# Fitting an antibody to a DUF86 protein

A phenylalanine sits at the heart of this site on a bacterial DUF86 domain-containing protein, with tyrosines and acidic residues nearby. Both chains of our antibody Fv gather around its ring.

Target sequence: MSEKDKEYLLDILESIHKIKNYIKDIPDCDTFYSQEIIFDAVLMNFVVIGESVVKLSARITGKYKEIEWSKIKGLRNIIAHDYFGIDAEEIWQIIKNNLPIFENQIKPLLEK

Starting Fv: VH: QVQLQESGPGLVKPSETLSLTCTVSGFSLAVGHSHWVRQAPGKGLEWLGVINHRGLTAYNTPFTSRLTISVDTSKNQFSLKLSSVTAADTAVYYCARDRGNVIEHWGQGTLVTVSS VL: EIVLTQSPDFQSVTPKEKVTITCRASQSVNTSLHWYQQKPDQSPKLLIKHASKLESGIPSRFSGSGSGTDFTLTINSLEAEDAATYYCQQSKSSQKTFGQGTKLEIK

Here is the predicted structure of the unmutated complex.
């Protein structure tokens, strides 16, 4: 796979790591939302992930169809266009339940 | 203790600008978002708009041409301006604060009457 | 715009009765639906958040249920102090909307 695709996958992993680090000492959603600087930093990293997914070649996204690429792009679009409609509980659930799965899907792509 | 207090003129002439300020105490504007909601006499609640501490806004669509919401973080205040008012804008105006995208704290409300 | 339609508009009720108020959304709001109580000449007061989560300090006779488009506020044993107007409100969209309100009066 191209060096560009490898760079985008690394950018995705870096942003995942940043999100995990930002929330590591945050116990619940109410605390997450009340710390607006952390909340906004997490949202920005989801935008970076979405932008990197958009830039991945169709060869990569077509080969690894089990990865929910369109949902990741969709989240970026919501953040960019409907900021005050973002549900903090939904973002918190994505961080807790979906982000670990996505990380485990992306890491093997870089080992090849 | 979180408290919100609306202030401003209770009487505004038609075609002029309605202007209100909400002073927040016991709570930083950097935590949660600030809303304006109104209620015409005998009618239901109508959401007008929201602002965050950095000045990003969203307005109820019918009001986008007449409504300006602003914030002054140094005074822990946010404000409403509604231009070109008519009798239809006569209402009790509430400022309110959300937490987790849920409006939890409300001011006492202030009646603004639009009359010549 | 997400339109919230409450039913009924008005209900005259007897103390100790079970009261049910419904809210129907014109499109899915998932669980981003909240309930407010407003007594005459008072500000609205949050009762239920996220469809079913009782706000701290609200009596347990209040409960909420539903998801998507159909939501219910229930008062299991009405007390005289519950005479008020009740509003549903959605926060799924940046364009926040309220239902038209349901007024409860005591017989």
């Amino acid at each position: 796979m191209s060096e560009k695709d490898k760079e985008y996958l690394l950018d995705i992993l870096e942003s995942i790591h940043k999100i995990k680090n930002y929330i590591k000492d945050i116990p619940d959603c109410d605390t997450f939302y009340s710390q607006e600087i952390i909340f906004d930093a997490v949202l920005m990293n989801f935008v970076v992930i979405g932008e990197s997914v958009v830039k991945l070649s169709a060869r990569i996204t077509g080969k690894y169809k089990e990865i929910e690429w369109s949902k990741i792009k969709g989240l970026r679009n919501i953040i960019a266009h409907d900021y005050f409609g973002i549900d903090a509980e939904e973002i918190w659930q994505i961080i807790k339940n979906n982000l670990p799965i996505f990380e485990n899907q992306i890491k093997p792509l870089l080992e090849k | 203790q979180v408290q919100l207090q609306e202030s401003g003129p209770g009487l505004v002439k038609p075609s002029e600008t309605l202007s209100l300020t909400c002073t927040v105490s016991g709570f930083s504007l950097a935590v949660g978002h600030s809303h304006w909601v109104r209620q015409a006499p005998g009618k239901g609640l109508e959401w007008l708009g929201v602002i965050n501490h950095r000045g990003l806004t969203a307005y109820n669509t019918p009001f986008t041409s007449r409504l300006t919401i602003s914030v002054d973080t140094s005074k822990n205040q946010f404000s409403l301006k509604l231009s070109s008012v008519t009798a239809a804008d006569t209402a009790v105006y509430y400022c309110a604060r959300d937490r987790g995208n849920v409006i939890e704290h409300w001011g006492q409300g202030t009646l603004v009457t639009v009359s010549s | 715009e997400i339109v919230l339609t409450q039913s009924p508009d008005f209900q005259s009720v007897t103390p100790k009765e079970k009261v049910t108020i419904t809210c129907r959304a014109s499109q899915s709001v998932n669980t981003s639906l909240h309930w407010y109580q407003q007594k005459p000449d008072q500000s609205p007061k949050l009762l239920i958040k996220h469809a079913s989560k009782l706000e701290s300090g609200i009596p347990s006779r209040f409960s909420g249920s539903g998801s998507g488009t159909d939501f219910t506020l229930t008062i299991n044993s009405l007390e005289a102090e519950d005479a008020a107007t009740y509003y549903c409100q959605q926060s799924k969209s940046s364009q926040k909307t309220f239902g038209q309100g349901t007024k409860l009066e005591i017989k």

Every structure and outcome here is a computer prediction, not a measurement. Numbering runs sequentially along each chain. Antibody residues are marked heavy or light, and all others belong to the target. Each mutant is built on and compared with the working design, the best so far.

## The rim and the central aromatic patch

Heavy Val31, in CDR-H1, rests against Ser34. What does the similarly shaped but polar heavy Val31→Thr do?

Prediction: Little changes, so valine stays. Threonine only grazes Ser34 and Glu36, while light Lys53 gains a salt bridge to Glu89.

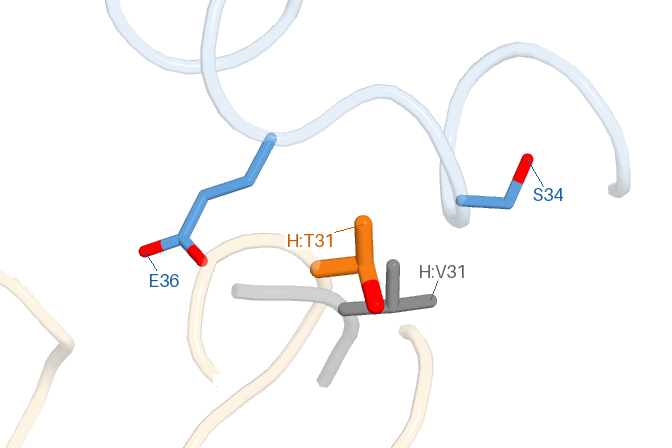
Heavy Val31→Thr near Ser34 and Glu36, with the old side chain gray, the new one orange and target residues blue. These views use one predicted model apiece and draw its polar contacts as dashes; the text goes by what most predictions agree on, which may be fewer bonds.

Light Lys92, in CDR-L3, brushes Asp82 and Gly85. Does light Lys92→Arg matter?

Prediction: No real effect is expected, and lysine remains. Arginine keeps the same charge and the same faint contacts.

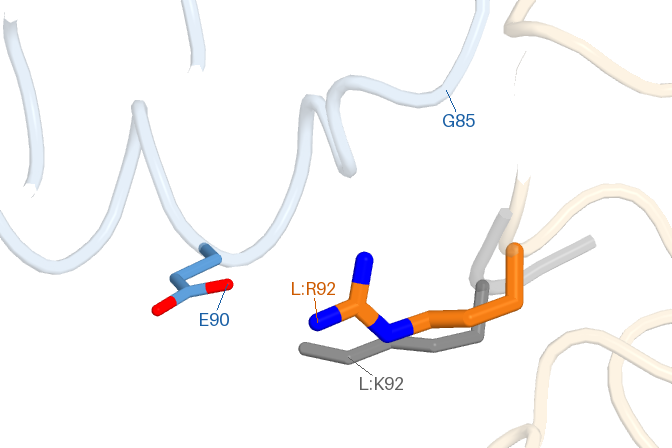
Light Lys92→Arg, shown with Gly85 and Glu90.

Heavy Asn101, in CDR-H3, skims Tyr33, Phe84, Gly85 and Ile86. How does heavy Asn101→Met fare?

Prediction: It comes out level and is set aside. Methionine packs against Tyr83 and Phe84, but light Ser94 loses hydrogen bonds to the backbone of Phe84 and Gly85, perhaps cancelling the benefit.

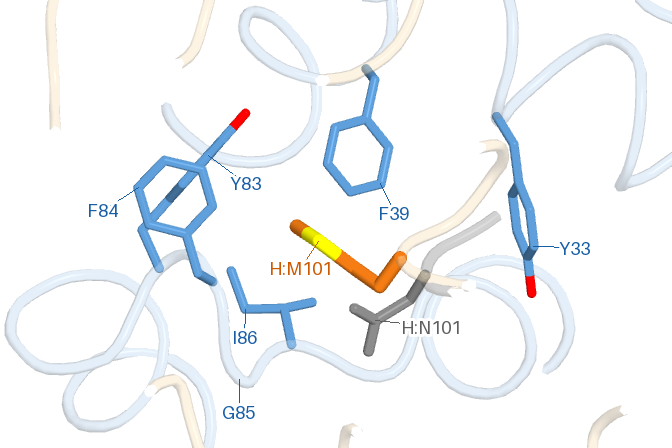
Heavy Asn101→Met among Tyr33, Tyr83 and Phe84.

Heavy Val50, in CDR-H2, lies against Phe84. What comes of adding a carbon with heavy Val50→Ile?

Prediction: Modelled stability holds steady, and valine stays. Isoleucine meets the same ring and apparently does the same job.

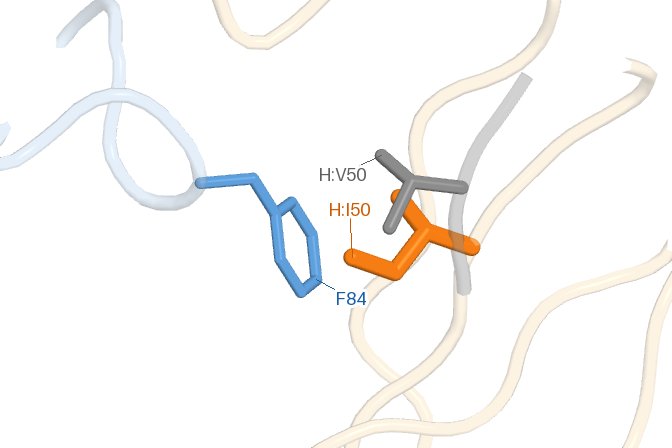
Heavy Val50→Ile beside Phe84.

## CDR-H3 and its neighboring loops

Heavy Gly100 has only a glancing contact with Tyr33, as light Asn30, in CDR-L1, does with Glu90. What about heavy Gly100→Asp with light Asn30→Ser?

Prediction: The pair is expected to be neutral and is not kept. Aspartate leans on Ala88 and hydrogen-bonds to the backbone of Ala88 and Glu89, while heavy Arg99 gains a salt bridge to Asp30. Repulsion from nearby Asp87 may offset these gains. The serine makes no lasting contact.

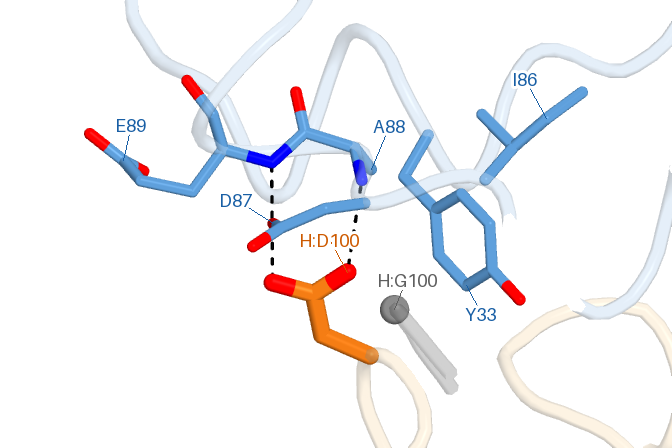
Heavy Gly100→Asp with Asp87, Ala88 and Glu89.

Light Ser94, in CDR-L3, touches Phe84 and hydrogen-bonds to Asp82 and the backbone of Phe84 and Gly85. What if light Ser94→Gly accompanies heavy Asn101→Tyr, replacing that loosely engaged asparagine?

Prediction: Stability is about the same, so neither is adopted. Tyrosine spreads across Tyr33, Phe84 and Ile86 through Ala88, while glycine retains only a backbone hydrogen bond to Asp82. The added packing, plus new contacts elsewhere with Asp30 and Glu89, may balance the loss.

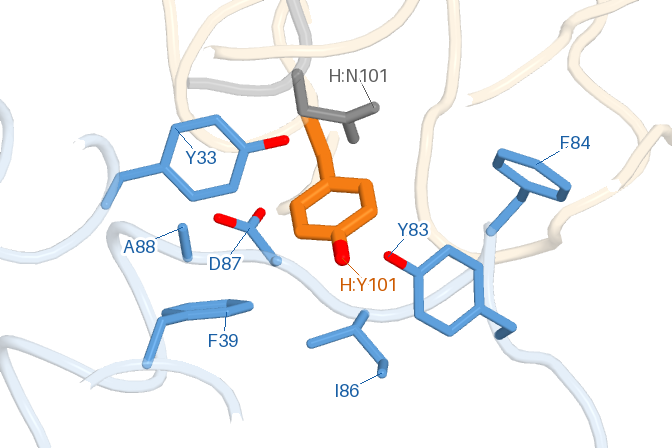
Heavy Asn101→Tyr amid Tyr33, Phe84, Ile86, Asp87 and Ala88.

Heavy Ala30, in CDR-H1, just reaches Ser34 and Glu36, and heavy Asn52, in CDR-H2, sits against Phe84. How do heavy Ala30→Gly and heavy Asn52→Phe fare together?

Prediction: They are predicted to destabilize the complex severely and are dropped. No reliable binding arrangement emerges. Crowding around Phe84 is plausible, but neither mutation is tested alone.

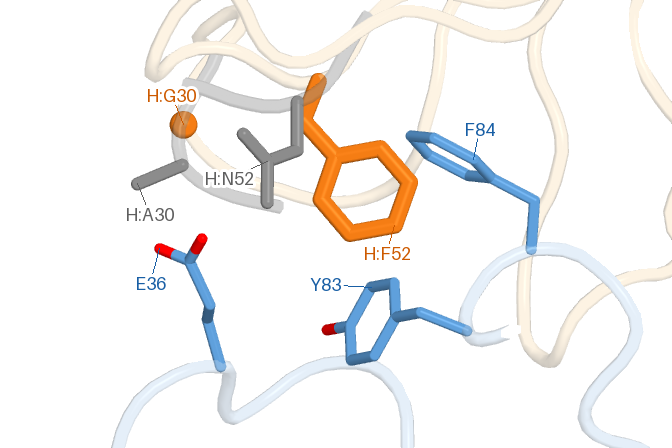
Heavy Asn52→Phe and heavy Ala30→Gly, with Glu36, Tyr83 and Phe84.

Heavy Gly100 offers Tyr33 no side chain. What happens when heavy Gly100→Tyr supplies a ring?

Prediction: It is expected neither to help nor to hurt, and is passed over. Tyrosine contacts Cys29, Asp30 and Tyr33 and hydrogen-bonds to Asp30, so the contacts alone don't explain the flat result.

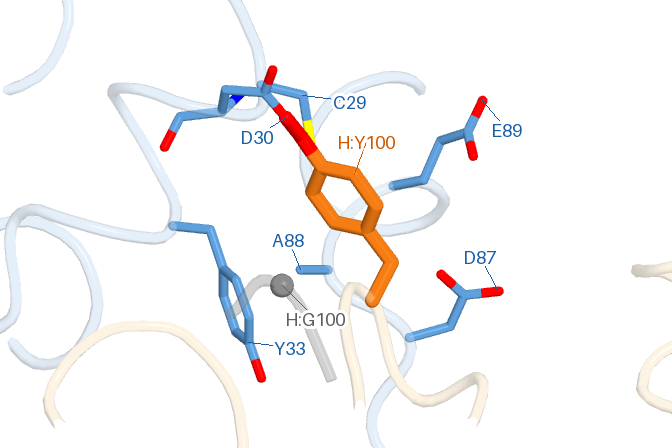
Heavy Gly100→Tyr near Cys29, Asp30 and Tyr33.

And what does heavy Gly100→Lys do in the same spot beside Tyr33?

Prediction: Lysine is predicted to stabilize the complex and joins the working design. It forms salt bridges with Asp30 and Glu89, lies along Tyr33 and Ala88, and hydrogen-bonds to Tyr33 through its backbone. Heavy Arg99 also pairs with Asp30, but it does so in the neutral aspartate mutant too. A long, positive side chain reaching between the acids is the likelier explanation.

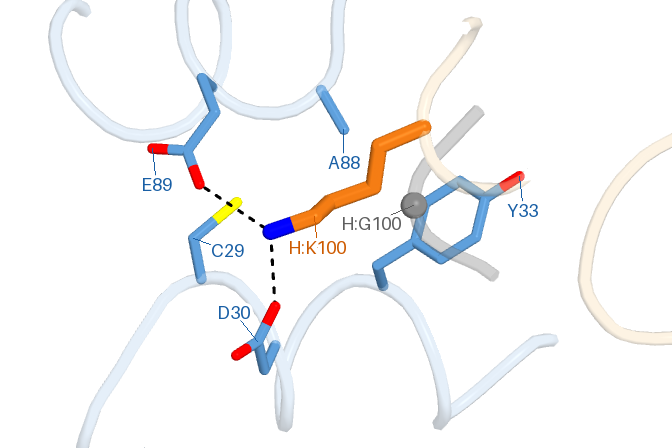
Heavy Gly100→Lys with Asp30, Tyr33, Ala88 and Glu89.

## Around Phe84 and Tyr33

Light Lys96, in CDR-L3, hydrogen-bonds to the backbone of Phe84. What follows from light Lys96→Leu?

Prediction: This is expected to hurt badly, so lysine stays. Leucine's side chain cannot donate a hydrogen bond and finds no steady contact. Heavy Arg99 also loses its salt bridge to Asp30, and heavy Lys100 its bonds to Tyr33 and Glu89, suggesting that light Lys96 helps seat both chains.

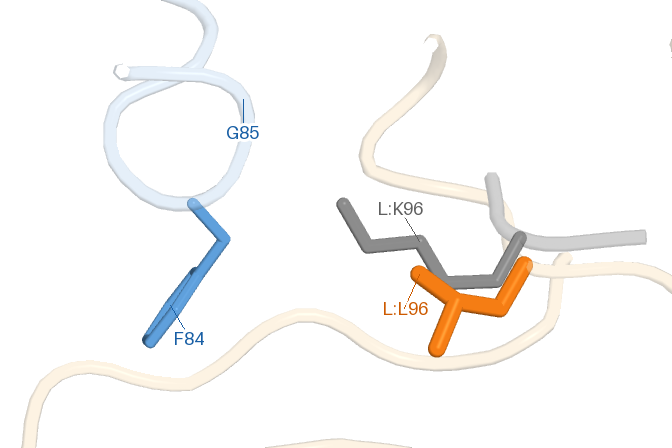
Light Lys96→Leu beside Phe84 and Gly85.

Heavy Leu56, in CDR-H2, covers Tyr83 and Phe84, while heavy Lys100 links Asp30 and Glu89. What is the effect of heavy Leu56→Ser with heavy Lys100→Phe?

Prediction: Strong destabilization is predicted, and both are discarded. Serine scarcely reaches Phe84, and phenylalanine settles against Tyr33, Ser34 and Glu36. Lost hydrophobic cover and lost salt bridges could each contribute.

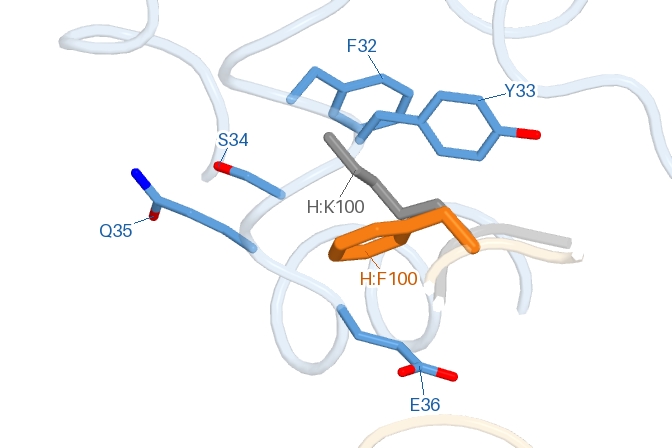
Heavy Lys100→Phe near Tyr33, Ser34 and Glu36, with the earlier binder overlaid on the new pose.

What if heavy Asn52→Phe, next to Phe84, is paired with heavy Lys100→Asn, between Asp30 and Glu89?

Prediction: The combination is expected to hurt greatly and is left behind. The antibody cannot be placed with confidence. Both mutants carrying heavy Phe52 share that fate, which casts suspicion on the ring, though this one also gives up the lysine's charge.

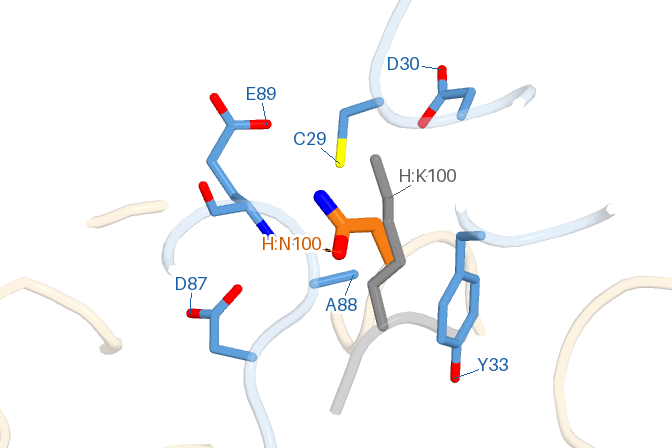
Heavy Lys100→Asn with Asp30, Tyr33 and Glu89.

## The light-chain edge and CDR-H2

Light Ser32, in CDR-L1, grazes Asp87, and light Ser93, in CDR-L3, grazes Asp82 and Gly85. What do light Ser32→Lys and light Ser93→Lys do?

Prediction: Together they are expected to help, and both enter the working design. Light Lys32 rests on Asp87 and forms salt bridges with Asp87 and Glu90. Light Lys93 only brushes Asp82, Phe84 and Gly85. Charge pairing probably contributes, though this mutant cannot divide the credit.

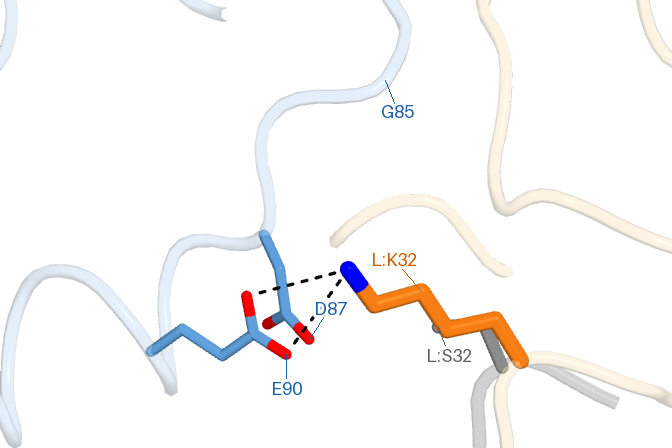
Light Ser32→Lys near Gly85, Asp87 and Glu90.

Heavy Val50 presses on Phe84, while light Lys92 lies at the fringe near Asp82 and Gly85. How about heavy Val50→Asp with light Lys92→Tyr?

Prediction: A large loss of stability is expected, so neither is kept. There is no trustworthy pose to inspect. Burying a charge against Phe84 may be costly, but the tyrosine cannot be cleared of blame.

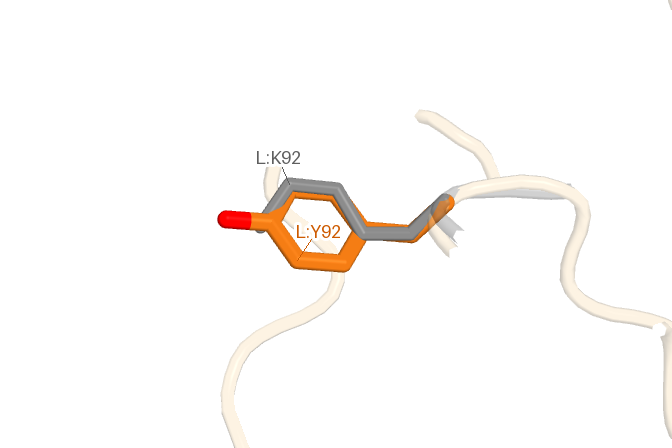
Light Lys92→Tyr overlaid on the earlier design's pose, with no target residue near enough to draw.

Light Lys32 pairs with Asp87 and Glu90. What changes with light Lys32→Phe?

Prediction: The swap is predicted to destabilize the complex, and lysine remains. The ring still touches Asp87 but cannot form salt bridges, which suggests that charge matters here. Heavy Val31 and heavy Arg99 also lose their packing against Ser34 and Tyr33, respectively.

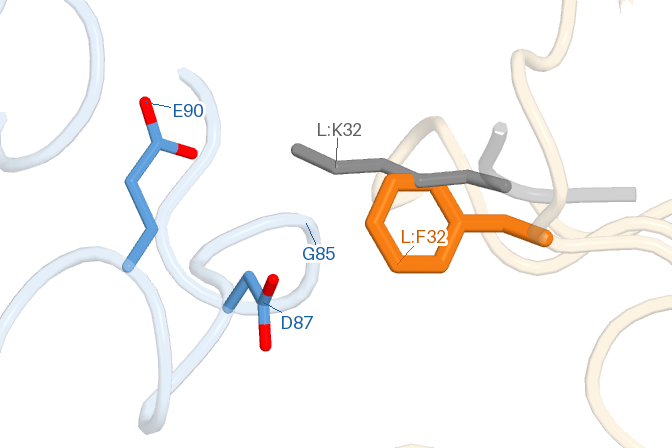
Light Lys32→Phe near Gly85, Asp87 and Glu90.

How does heavy Val50→Leu, another hydrophobic partner for Phe84, compare?

Prediction: Leucine is expected to hurt and is not retained. It still meets Phe84, and heavy Asn101 gains a hydrogen bond to the Ile86 backbone. However, heavy Val31 stops packing against Tyr33 and Ser34, and heavy Gly32 loses its backbone bond to Tyr33. Since isoleucine is tolerated in the starting design, branching close to the backbone may matter more than size.

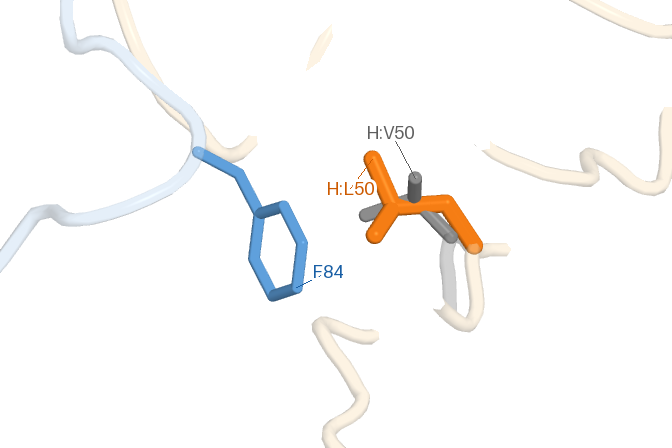
Heavy Val50→Leu beside Phe84.

## The Tyr33 helix

Heavy Arg99, in CDR-H3, forms a salt bridge with Asp30 and leans on Tyr33. What does heavy Arg99→Trp do?

Prediction: Tryptophan is predicted to stabilize the complex and is carried forward. It lies against Tyr33 and Ser34, and heavy Asn52 gains contact with Tyr83. Broad aromatic packing seems to outweigh losing both the salt bridge and heavy Gly32's backbone bond to Tyr33.

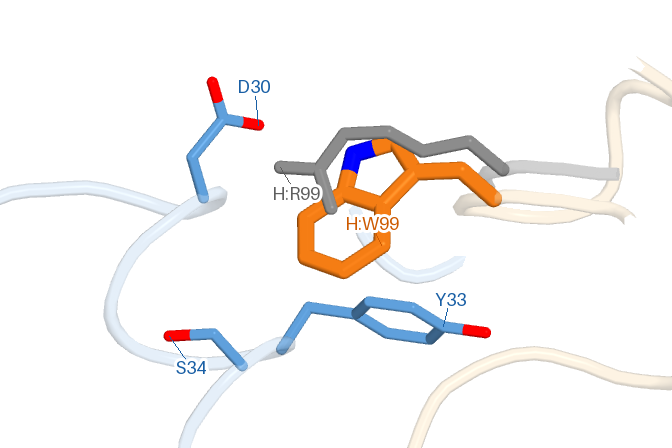
Heavy Arg99→Trp with Asp30, Tyr33 and Ser34.

Heavy Trp99 covers Tyr33 and Ser34, and light Lys96 holds the Phe84 backbone. What about heavy Trp99→Tyr with light Lys96→Arg?

Prediction: No appreciable change is expected, so the working design stands. Tyrosine keeps the Tyr33 contact and hydrogen-bonds to Asp30, while arginine preserves the bond to Phe84. Heavy Asn52 loses its packing with Tyr83, and heavy Asn101 a bond to the Phe84 backbone. Each replacement plausibly retains the essential chemistry.

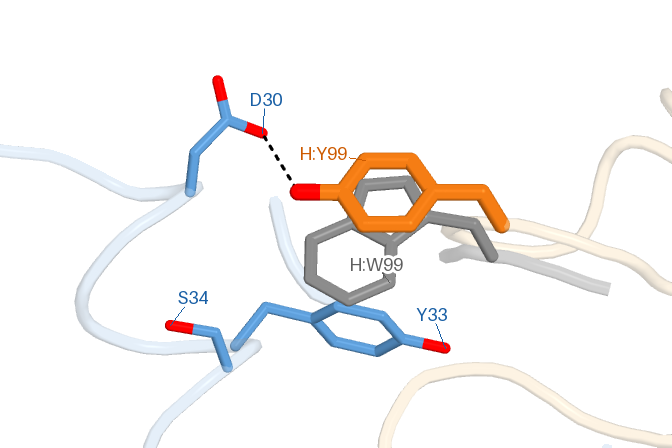
Heavy Trp99→Tyr with Asp30, Tyr33 and Ser34.

## The whole interface

The best design combines heavy Arg99→Trp, heavy Gly100→Lys, light Ser32→Lys and light Ser93→Lys. Its interface is modelled confidently, and its complex is predicted to be far more stable than the starting one.

Final Fv: VH: QVQLQESGPGLVKPSETLSLTCTVSGFSLAVGHSHWVRQAPGKGLEWLGVINHRGLTAYNTPFTSRLTISVDTSKNQFSLKLSSVTAADTAVYYCARDWKNVIEHWGQGTLVTVSS VL: EIVLTQSPDFQSVTPKEKVTITCRASQSVNTKLHWYQQKPDQSPKLLIKHASKLESGIPSRFSGSGSGTDFTLTINSLEAEDAATYYCQQSKKSQKTFGQGTKLEIK

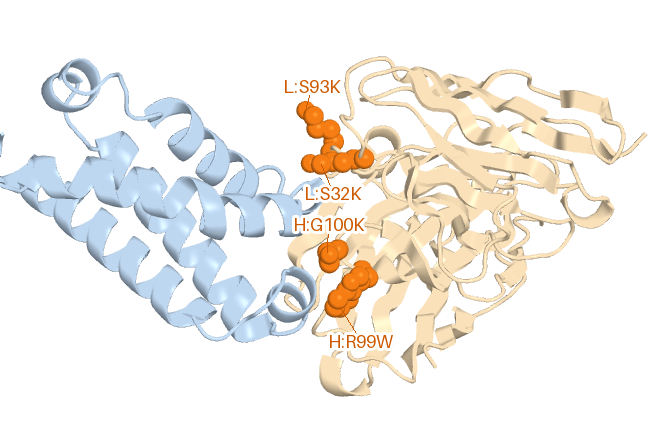
The final complex, with the target pale blue, the binder pale orange and side chains that differ from the start as orange spheres.

The predictions favor a snug pocket for Phe84, lined by heavy His33, heavy Val50, heavy Asn52, heavy Leu56 and heavy Ala58, with valine or isoleucine at heavy 50. The Phe84 backbone calls for a long hydrogen-bond donor at light 96, and receives further bonds from light Ser94 and heavy Asn101, which appear more tolerant of change.

Around that pocket, they favor an aromatic ring at heavy 99 against Tyr33, and positive side chains that reach the acids: heavy Lys100 for Asp30 and Glu89, and light Lys32 for Asp87 and Glu90. Heavy Arg54, never varied, likewise pairs with Glu36 and Asp40.

They argue against leucine at heavy 50 and hydrophobic replacements at light 32 or light 96. On the weaker evidence of paired mutations, they also discourage aspartate at heavy 50, a bulky ring at heavy 52, a small polar residue at heavy 56 and giving up the charge at heavy 100.